The target was a mobilization protein from Acinetobacter.

Target sequence: MKNESLDQRIAKQEERLKQLKAQKQAVLAREKKKITDQQRKDDTRRKILLGSLALKQMENEEKKTKILADLNEYLTEDRDKKLFGL

Starting binder sequence: ETLDDMLKEAIEVLLDAFDSDDDIDEDSFKDLEDKLDALADKYKGLSKKSLDLIIFFFAIVAASLADDSDEDKKLSKILIKIAKKLKKVAKKK

This is the structural model for those sequences.
């Protein structure tokens, strides 16, 4: 059996603490990614549902004309305007 | 076959793709695109007026996603492809 010095025992505990901190940081990073991914997915769902509402409003020709006029004033990029025939 | 039916199916396909806790990988985007492509074929018989409305739906959603995350940009590109396919169908009416 080899005796451990106090310095060797301290080094073992320091390495164990380093490993635990790394494990903690990995868990926190995964949890943070999960939260930000869910927020992004919720935003995407909101955009899809808002698009469907816009379709239902555009079934009325007066609302369709108004929505397209508003889009023409709101959109700044020509490529986006082309999507709506503007 | 009605515009309401097509809209319901399109929403279900889109929202189901985002129901998982996991990131959307390339296989899932391929599956989504295939489902939307099949949807476009299923409803190609709709009137030009109805097709124009569903094209606006895809265009609105695609435009709102164009400058967001990499996943949203990929979704936007898929939606633009489907809108263009439907525009070709509507033009033949």
């Amino acid at each position: 059996m080899k005796n451990e010095s106090l310095d060797q025992r301290i080094a073992k505990q320091e390495e164990r603490l380093k490993q635990l901190k790394a494990q903690k940081q990995a868990v926190l990073a995964r949890e943070k990614k999960k939260i930000t991914d869910q927020q992004r997915k919720d935003d995407t769902r909101r955009k899809i549902l808002l698009g469907s509402l816009a379709l239902k409003q555009m079934e009325n020709e007066e609302k369709k004309t108004k929505i397209l006029a508003d889009l023409n004033e709101y959109l700044t990029e020509d490529r986006d305007k082309k999507l709506f025939g503007l | 076959e009605t515009l309401d039916d097509m809209l319901k199916e399109a929403i279900e396909v889109l929202l189901d793709a985002f129901d998982s806790d996991d990131d959307i990988d390339e296989d899932s985007f391929k599956d989504l695109e295939d489902k939307l492509d099949a949807l476009a074929d299923k409803y190609k018989g709709l009137s030009k007026k109805s097709l124009d409305l569903i094209i606006f739906f895809f265009a609105i959603v695609a435009a709102s996603l164009a400058d967001d995350s990499d996943e949203d940009k990929k979704l936007s590109k898929i939606l633009i492809k489907i809108a263009k396919k439907l525009k070709k169908v509507a033009k033949k009416k």

All structures and changes in binding described here came from a computer model's assessment of predicted interfaces, and none was measured.

## Trial 1: positions 4 and 53

The starting binder, the first incumbent, received two mutations: D to S at position 4 and L to I at position 53. D4 formed a salt bridge with target K56, close to the like charge of target E59, while L53 lay against target M58 and E59.

The modelled interface deteriorated sharply, and the pair was discarded. The variant could not be placed reliably on the target. Either the loss of the charge or the branching of isoleucine next to the helical backbone may have been responsible.

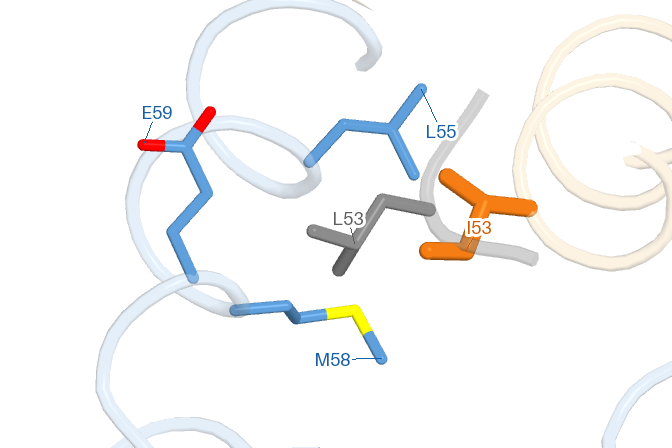
L to I at position 53 beside target L55, M58 and E59, with the old side chain in gray, the new one in orange and target residues in blue. Dashes in these pictures mark polar contacts in a single prediction; some don't hold up in repeat predictions, and the text doesn't count them.

## Trial 2: position 49

The mutation was K to R at position 49, in the binder's third helix, where the lysine formed a salt bridge with target E61.

Predicted affinity increased, and the variant became the incumbent. R49 kept the salt bridge and added a hydrogen bond to the backbone of target E59. Arginine's broad guanidinium group probably served both partners more readily than lysine's single amino group could.

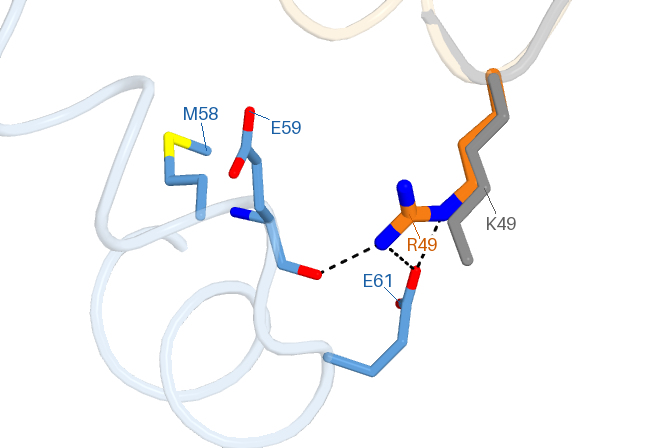
K to R at position 49, with target M58, E59 and E61.

## Trial 3: position 59

A to T at position 59 replaced a small third-helix side chain that rested against target L83 and F84.

The mutation was predicted to be very harmful and was rejected. No dependable binding arrangement emerged. Threonine is bulkier than alanine and branches at its first side-chain carbon, which may have crowded a close-fitting site.

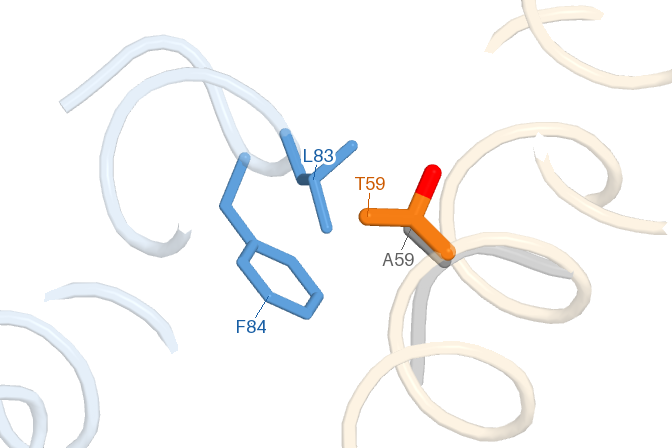
A to T at position 59, overlaid on the earlier design's pose, with target L83 and F84.

## Trial 4: position 70

D to P at position 70 altered a residue in the fourth helix that had no lasting contact with the target.

Predicted affinity was essentially unchanged, so the incumbent stayed. P70 also remained clear of the target, although binder K87 gained a hydrogen bond to the backbone of target K82. Proline was probably tolerated because it lay near the start of the helix, where its lack of an amide hydrogen costs little.

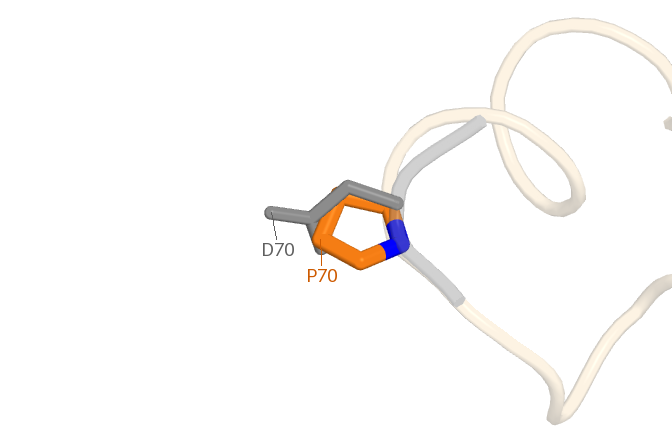
D to P at position 70, with no target residue near enough to be shown.

## Trial 5: positions 14 and 65

This trial combined L to F at position 14 with L to Y at position 65. L14, in the first helix, touched target I48, and L65, in the third, touched target K47.

The variant was a far poorer predicted binder and was dropped. Its placement on the target was uncertain. One or both aromatic rings may have been too large for the space the leucines had filled.

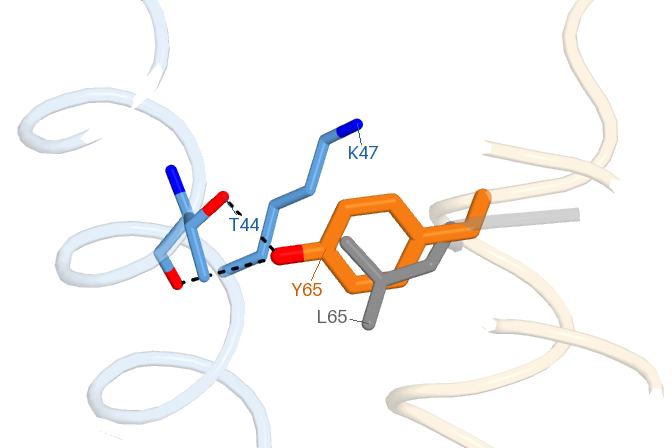
L to Y at position 65, with target T44 and K47.

## Trial 6: position 60

The mutation was I to K at position 60, where the third-helix isoleucine met the ring of target F84.

Predicted affinity decreased steeply, and I60 was retained. The model found no convincing bound arrangement. Lysine probably brought a charge into hydrophobic surroundings that could not compensate for the water it would have to shed.

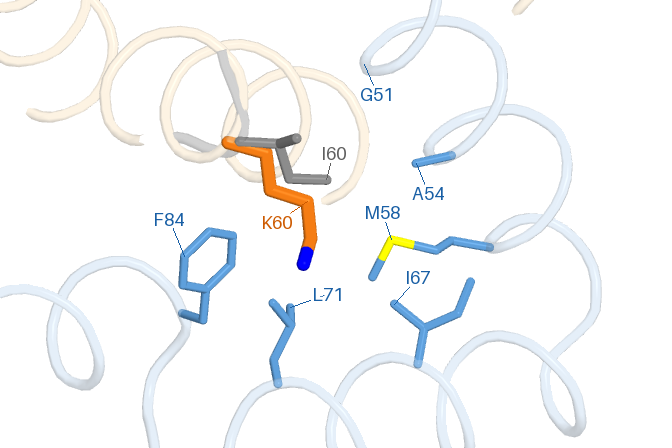
I to K at position 60, overlaid on the earlier design's pose, with target G51, A54, M58, I67, L71 and F84.

## Trial 7: position 22

D to E at position 22 lengthened an acidic loop residue that was linked to target K41 by a backbone hydrogen bond.

The mutation was predicted to be harmless but brought no gain, and it was not adopted. E22 made the same bond, as might be expected of an interaction that relied on the main chain.

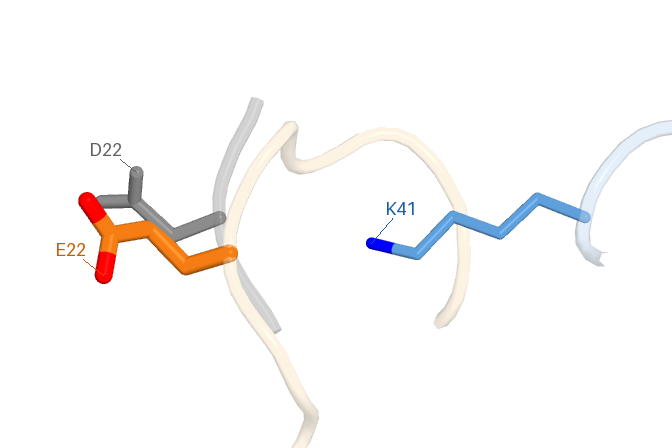
D to E at position 22, with target K41.

## Trial 8: position 18

F to L at position 18 exchanged an aromatic side chain for an aliphatic one at the end of the first helix. F18 had leaned on target T44.

This variant outperformed the incumbent in silico and replaced it. L18 still touched T44, and it also lay against target R45 and made a backbone hydrogen bond to it, while binder D19 lost its salt bridge with R45. The smaller side chain may have let the helix end settle more closely, outweighing the loss of an ion pair.

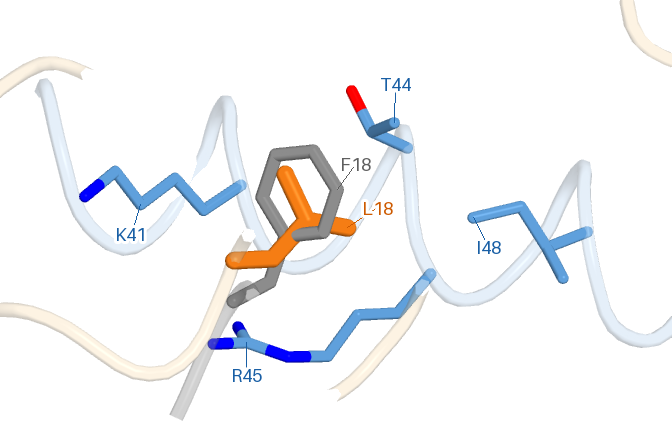
F to L at position 18, with target K41, T44, R45 and I48.

## Trial 9: position 22

D to G at position 22 removed the side chain from the loop residue whose backbone bonded to target K41.

The modelled interface neither improved nor deteriorated, and D22 stayed. G22 preserved the bond, and binder L18 gained a backbone hydrogen bond to K41. With aspartate, glutamate and glycine performing alike, the side chain here appeared to matter little.

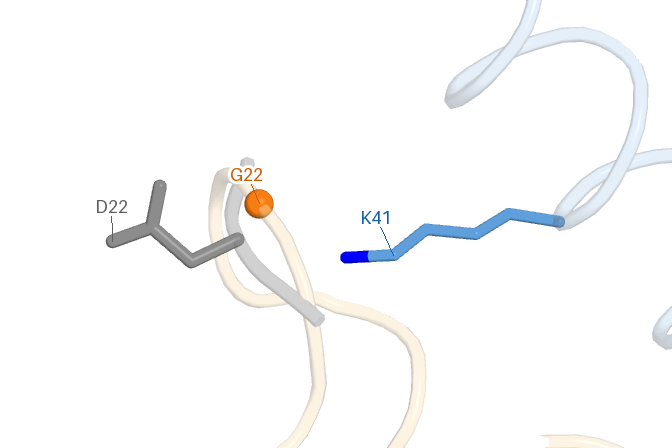
D to G at position 22, with target K41.

## Trial 10: positions 18 and 65

L to E at position 18 was paired with L to I at position 65. In the incumbent both leucines touched target T44, and L18 also had its side-chain contact and backbone hydrogen bond with target R45.

The pair underperformed in silico and was set aside. E18 kept T44 but lost R45, and I65 lay against target K47 instead of T44. Binder D19 recovered its salt bridge with R45, and binder S69 touched target R40. A snug nonpolar residue may have suited position 18 better than an acid, even among basic neighbours, but the isoleucine could also have caused the decline.

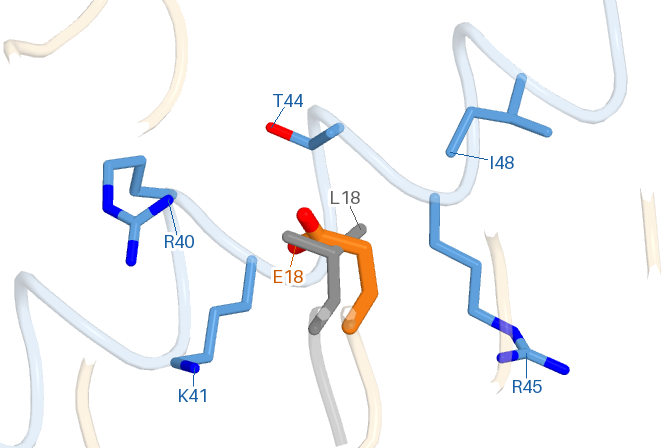
L to E at position 18, with target R40, K41, T44, R45 and I48.

## Trial 11: positions 1 and 63

The mutations were E to S at position 1 and A to V at position 63. E1, at the chain's tip, had no persistent target partner, while A63 in the third helix only grazed target F84.

The modelled interface improved, and both mutations passed into the new incumbent. S1 remained free of the target, whereas V63 reached target D80. Valine may have filled spare room at the edge of the interface, although its contribution was never separated from that of serine.

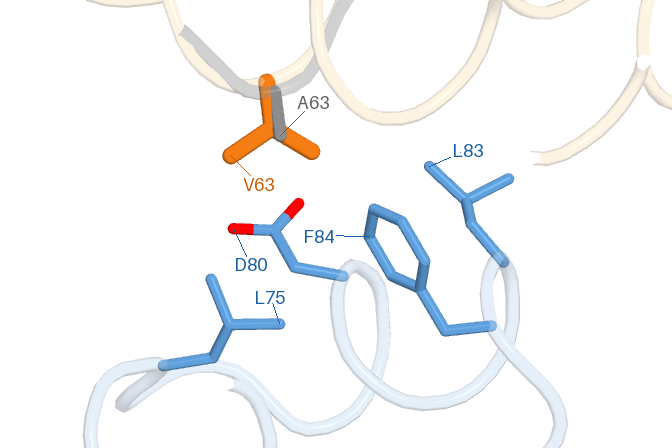
A to V at position 63, with target L75, D80, L83 and F84.

## Trial 12: positions 59 and 80

A to S at position 59 came with I to L at position 80. A59 rested on target F84, and binder I80, in the fourth helix, on target L83.

Predicted affinity held level, and neither mutation was kept. Both new residues retained their partners. Binder L3 and I54 gained contact with target L55, while binder F56 lost target L68 and binder K87 lost a hydrogen bond to the backbone of target K82. Since serine was tolerated here, threonine's earlier penalty probably reflected its bulk or branching more than its hydroxyl group.

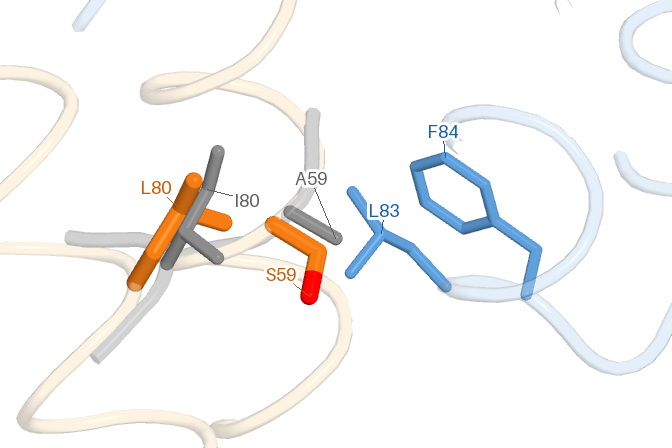
A to S at position 59 and I to L at position 80, with target L83 and F84.

## Trial 13: positions 4 and 57

This trial joined D to N at position 4 with F to Q at position 57. D4 was salt-bridged to target K56, and the ring of F57, in the third helix, covered target G51, S52 and L55.

A large fall in predicted affinity ruled the pair out. No trustworthy complex was obtained. Asparagine removed a charge and glutamine replaced a broad nonpolar surface with a polar group, so either could have done the damage.

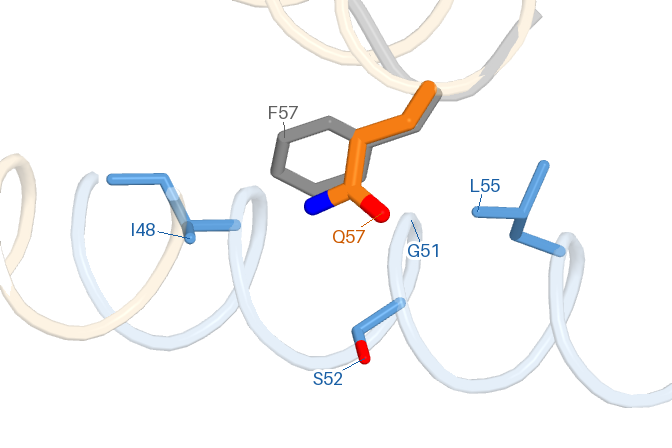
F to Q at position 57, with target I48, G51, S52 and L55.

## Trial 14: positions 7 and 56

L to H at position 7 accompanied F to L at position 56. L7, in the first helix, touched target S52 and L55. F56, in the third, spanned target M58, K64, L68 and F84.

The variant matched the incumbent in silico without displacing it. H7 kept the leucine's contacts, reached target K56 and hydrogen-bonded to S52, while L56 held only M58 and F84. Elsewhere, binder V63 met target F84, binder L65 met target K47, and binder K87 bonded to the backbone of target L83, but binder L53 lost target L55. Gains and losses may have cancelled, or each may have been minor.

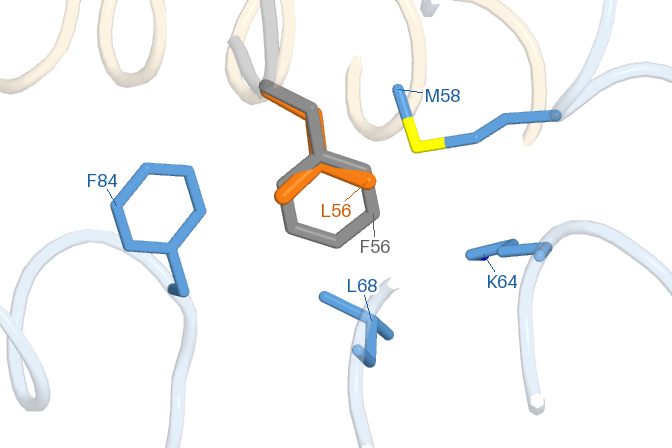
F to L at position 56, with target M58, K64, L68 and F84.

## Trial 15: positions 54 and 56

Here I to M at position 54 was combined with F to L at position 56. I54 just brushed target L55, and F56 lay among target M58, K64, L68 and F84.

Together they were predicted to be harmless, and the incumbent stood. M54 remained marginal to the interface, and L56 again kept only M58 and F84. Binder V63 gained F84, perhaps compensating, while binder K87 lost its bond to target K82.

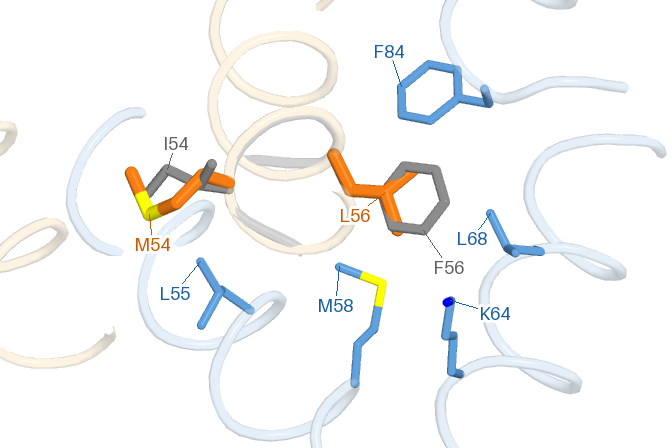
F to L at position 56 and I to M at position 54, with target L55, M58, K64, L68 and F84.

## Trial 16: position 57

F to L at position 57 was tested alone, replacing the ring that lay across target G51, S52 and L55.

The result was a much poorer predicted binder, and F57 was retained. L57 touched G51 and L55 but no longer S52. New contacts from binder L3, L7 and D19 to target E59, K56 and R45, respectively, did not make up for the change. Glycine leaves a shallow hollow on a helix, which a flat ring probably covered better than leucine could. The same explanation would fit the result with glutamine.

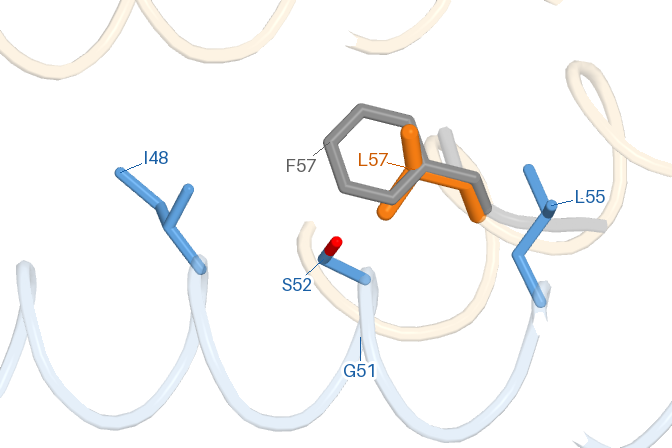
F to L at position 57, with target I48, G51, S52 and L55.

## Trial 17: positions 37 and 56

D to N at position 37 was made alongside F to L at position 56. Binder D37, in the second helix, had no regular target contact, whereas F56 touched target M58, K64, L68 and F84.

Predicted affinity scarcely moved, and the pair was not carried forward. N37 stayed off the interface, and L56 once more held M58 and F84. Binder I54 and V63 gained target L55 and F84, respectively, and binder K87 lost its bond to target K82. The recurring tolerance of leucine suggested that the ring's reach to K64 and L68 was dispensable.

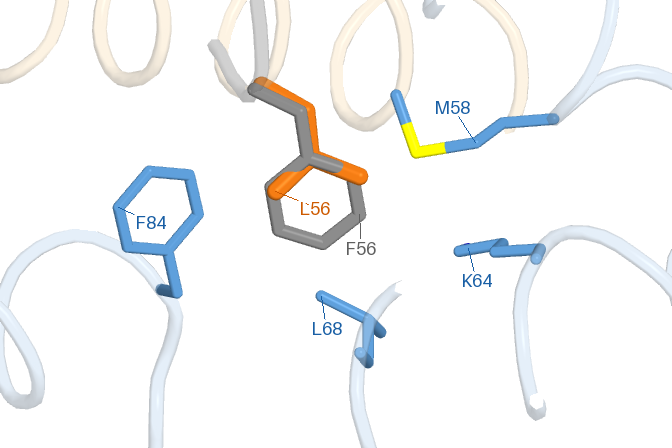
F to L at position 56, with target M58, K64, L68 and F84.

## The resulting design

The best design was the incumbent from trial 11, carrying E to S at position 1, F to L at position 18, K to R at position 49 and A to V at position 63. It far outperformed the starting binder in silico, and its interface was modelled with confidence.

Final binder sequence: STLDDMLKEAIEVLLDALDSDDDIDEDSFKDLEDKLDALADKYKGLSKRSLDLIIFFFAIVAVSLADDSDEDKKLSKILIKIAKKLKKVAKKK

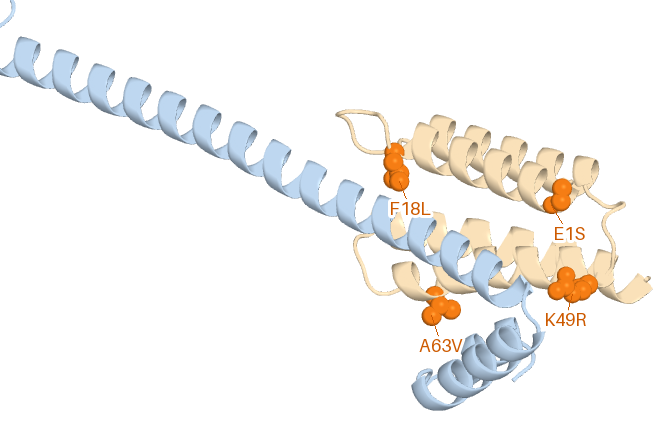
The final complex, with the target in pale blue, the binder in pale orange and the side chains that differ from the start as orange spheres.

The predictions favored a nonpolar core supplied by the binder's first and third helices. Its clearest requirements were the ring of F57 over target G51, S52 and L55, and, around target F84, a hydrophobic residue at position 60 and a small, unbranched one at position 59. Leucine was preferred at position 18 against target T44, and valine at position 63 was part of a favorable pair. At the rim, the model favored arginine at position 49, linking target E59 and E61. Position 56 accepted either phenylalanine or leucine, and position 22 seemed to need only its backbone.

The predictions argued against shrinking the ring at position 57, placing a charge at position 60 or introducing a branched residue at position 59. On the weaker evidence of paired mutations, they also favored keeping the acid at position 4 opposite target K56, retaining L53, and avoiding an acid at position 18 and aromatic bulk at positions 14 and 65.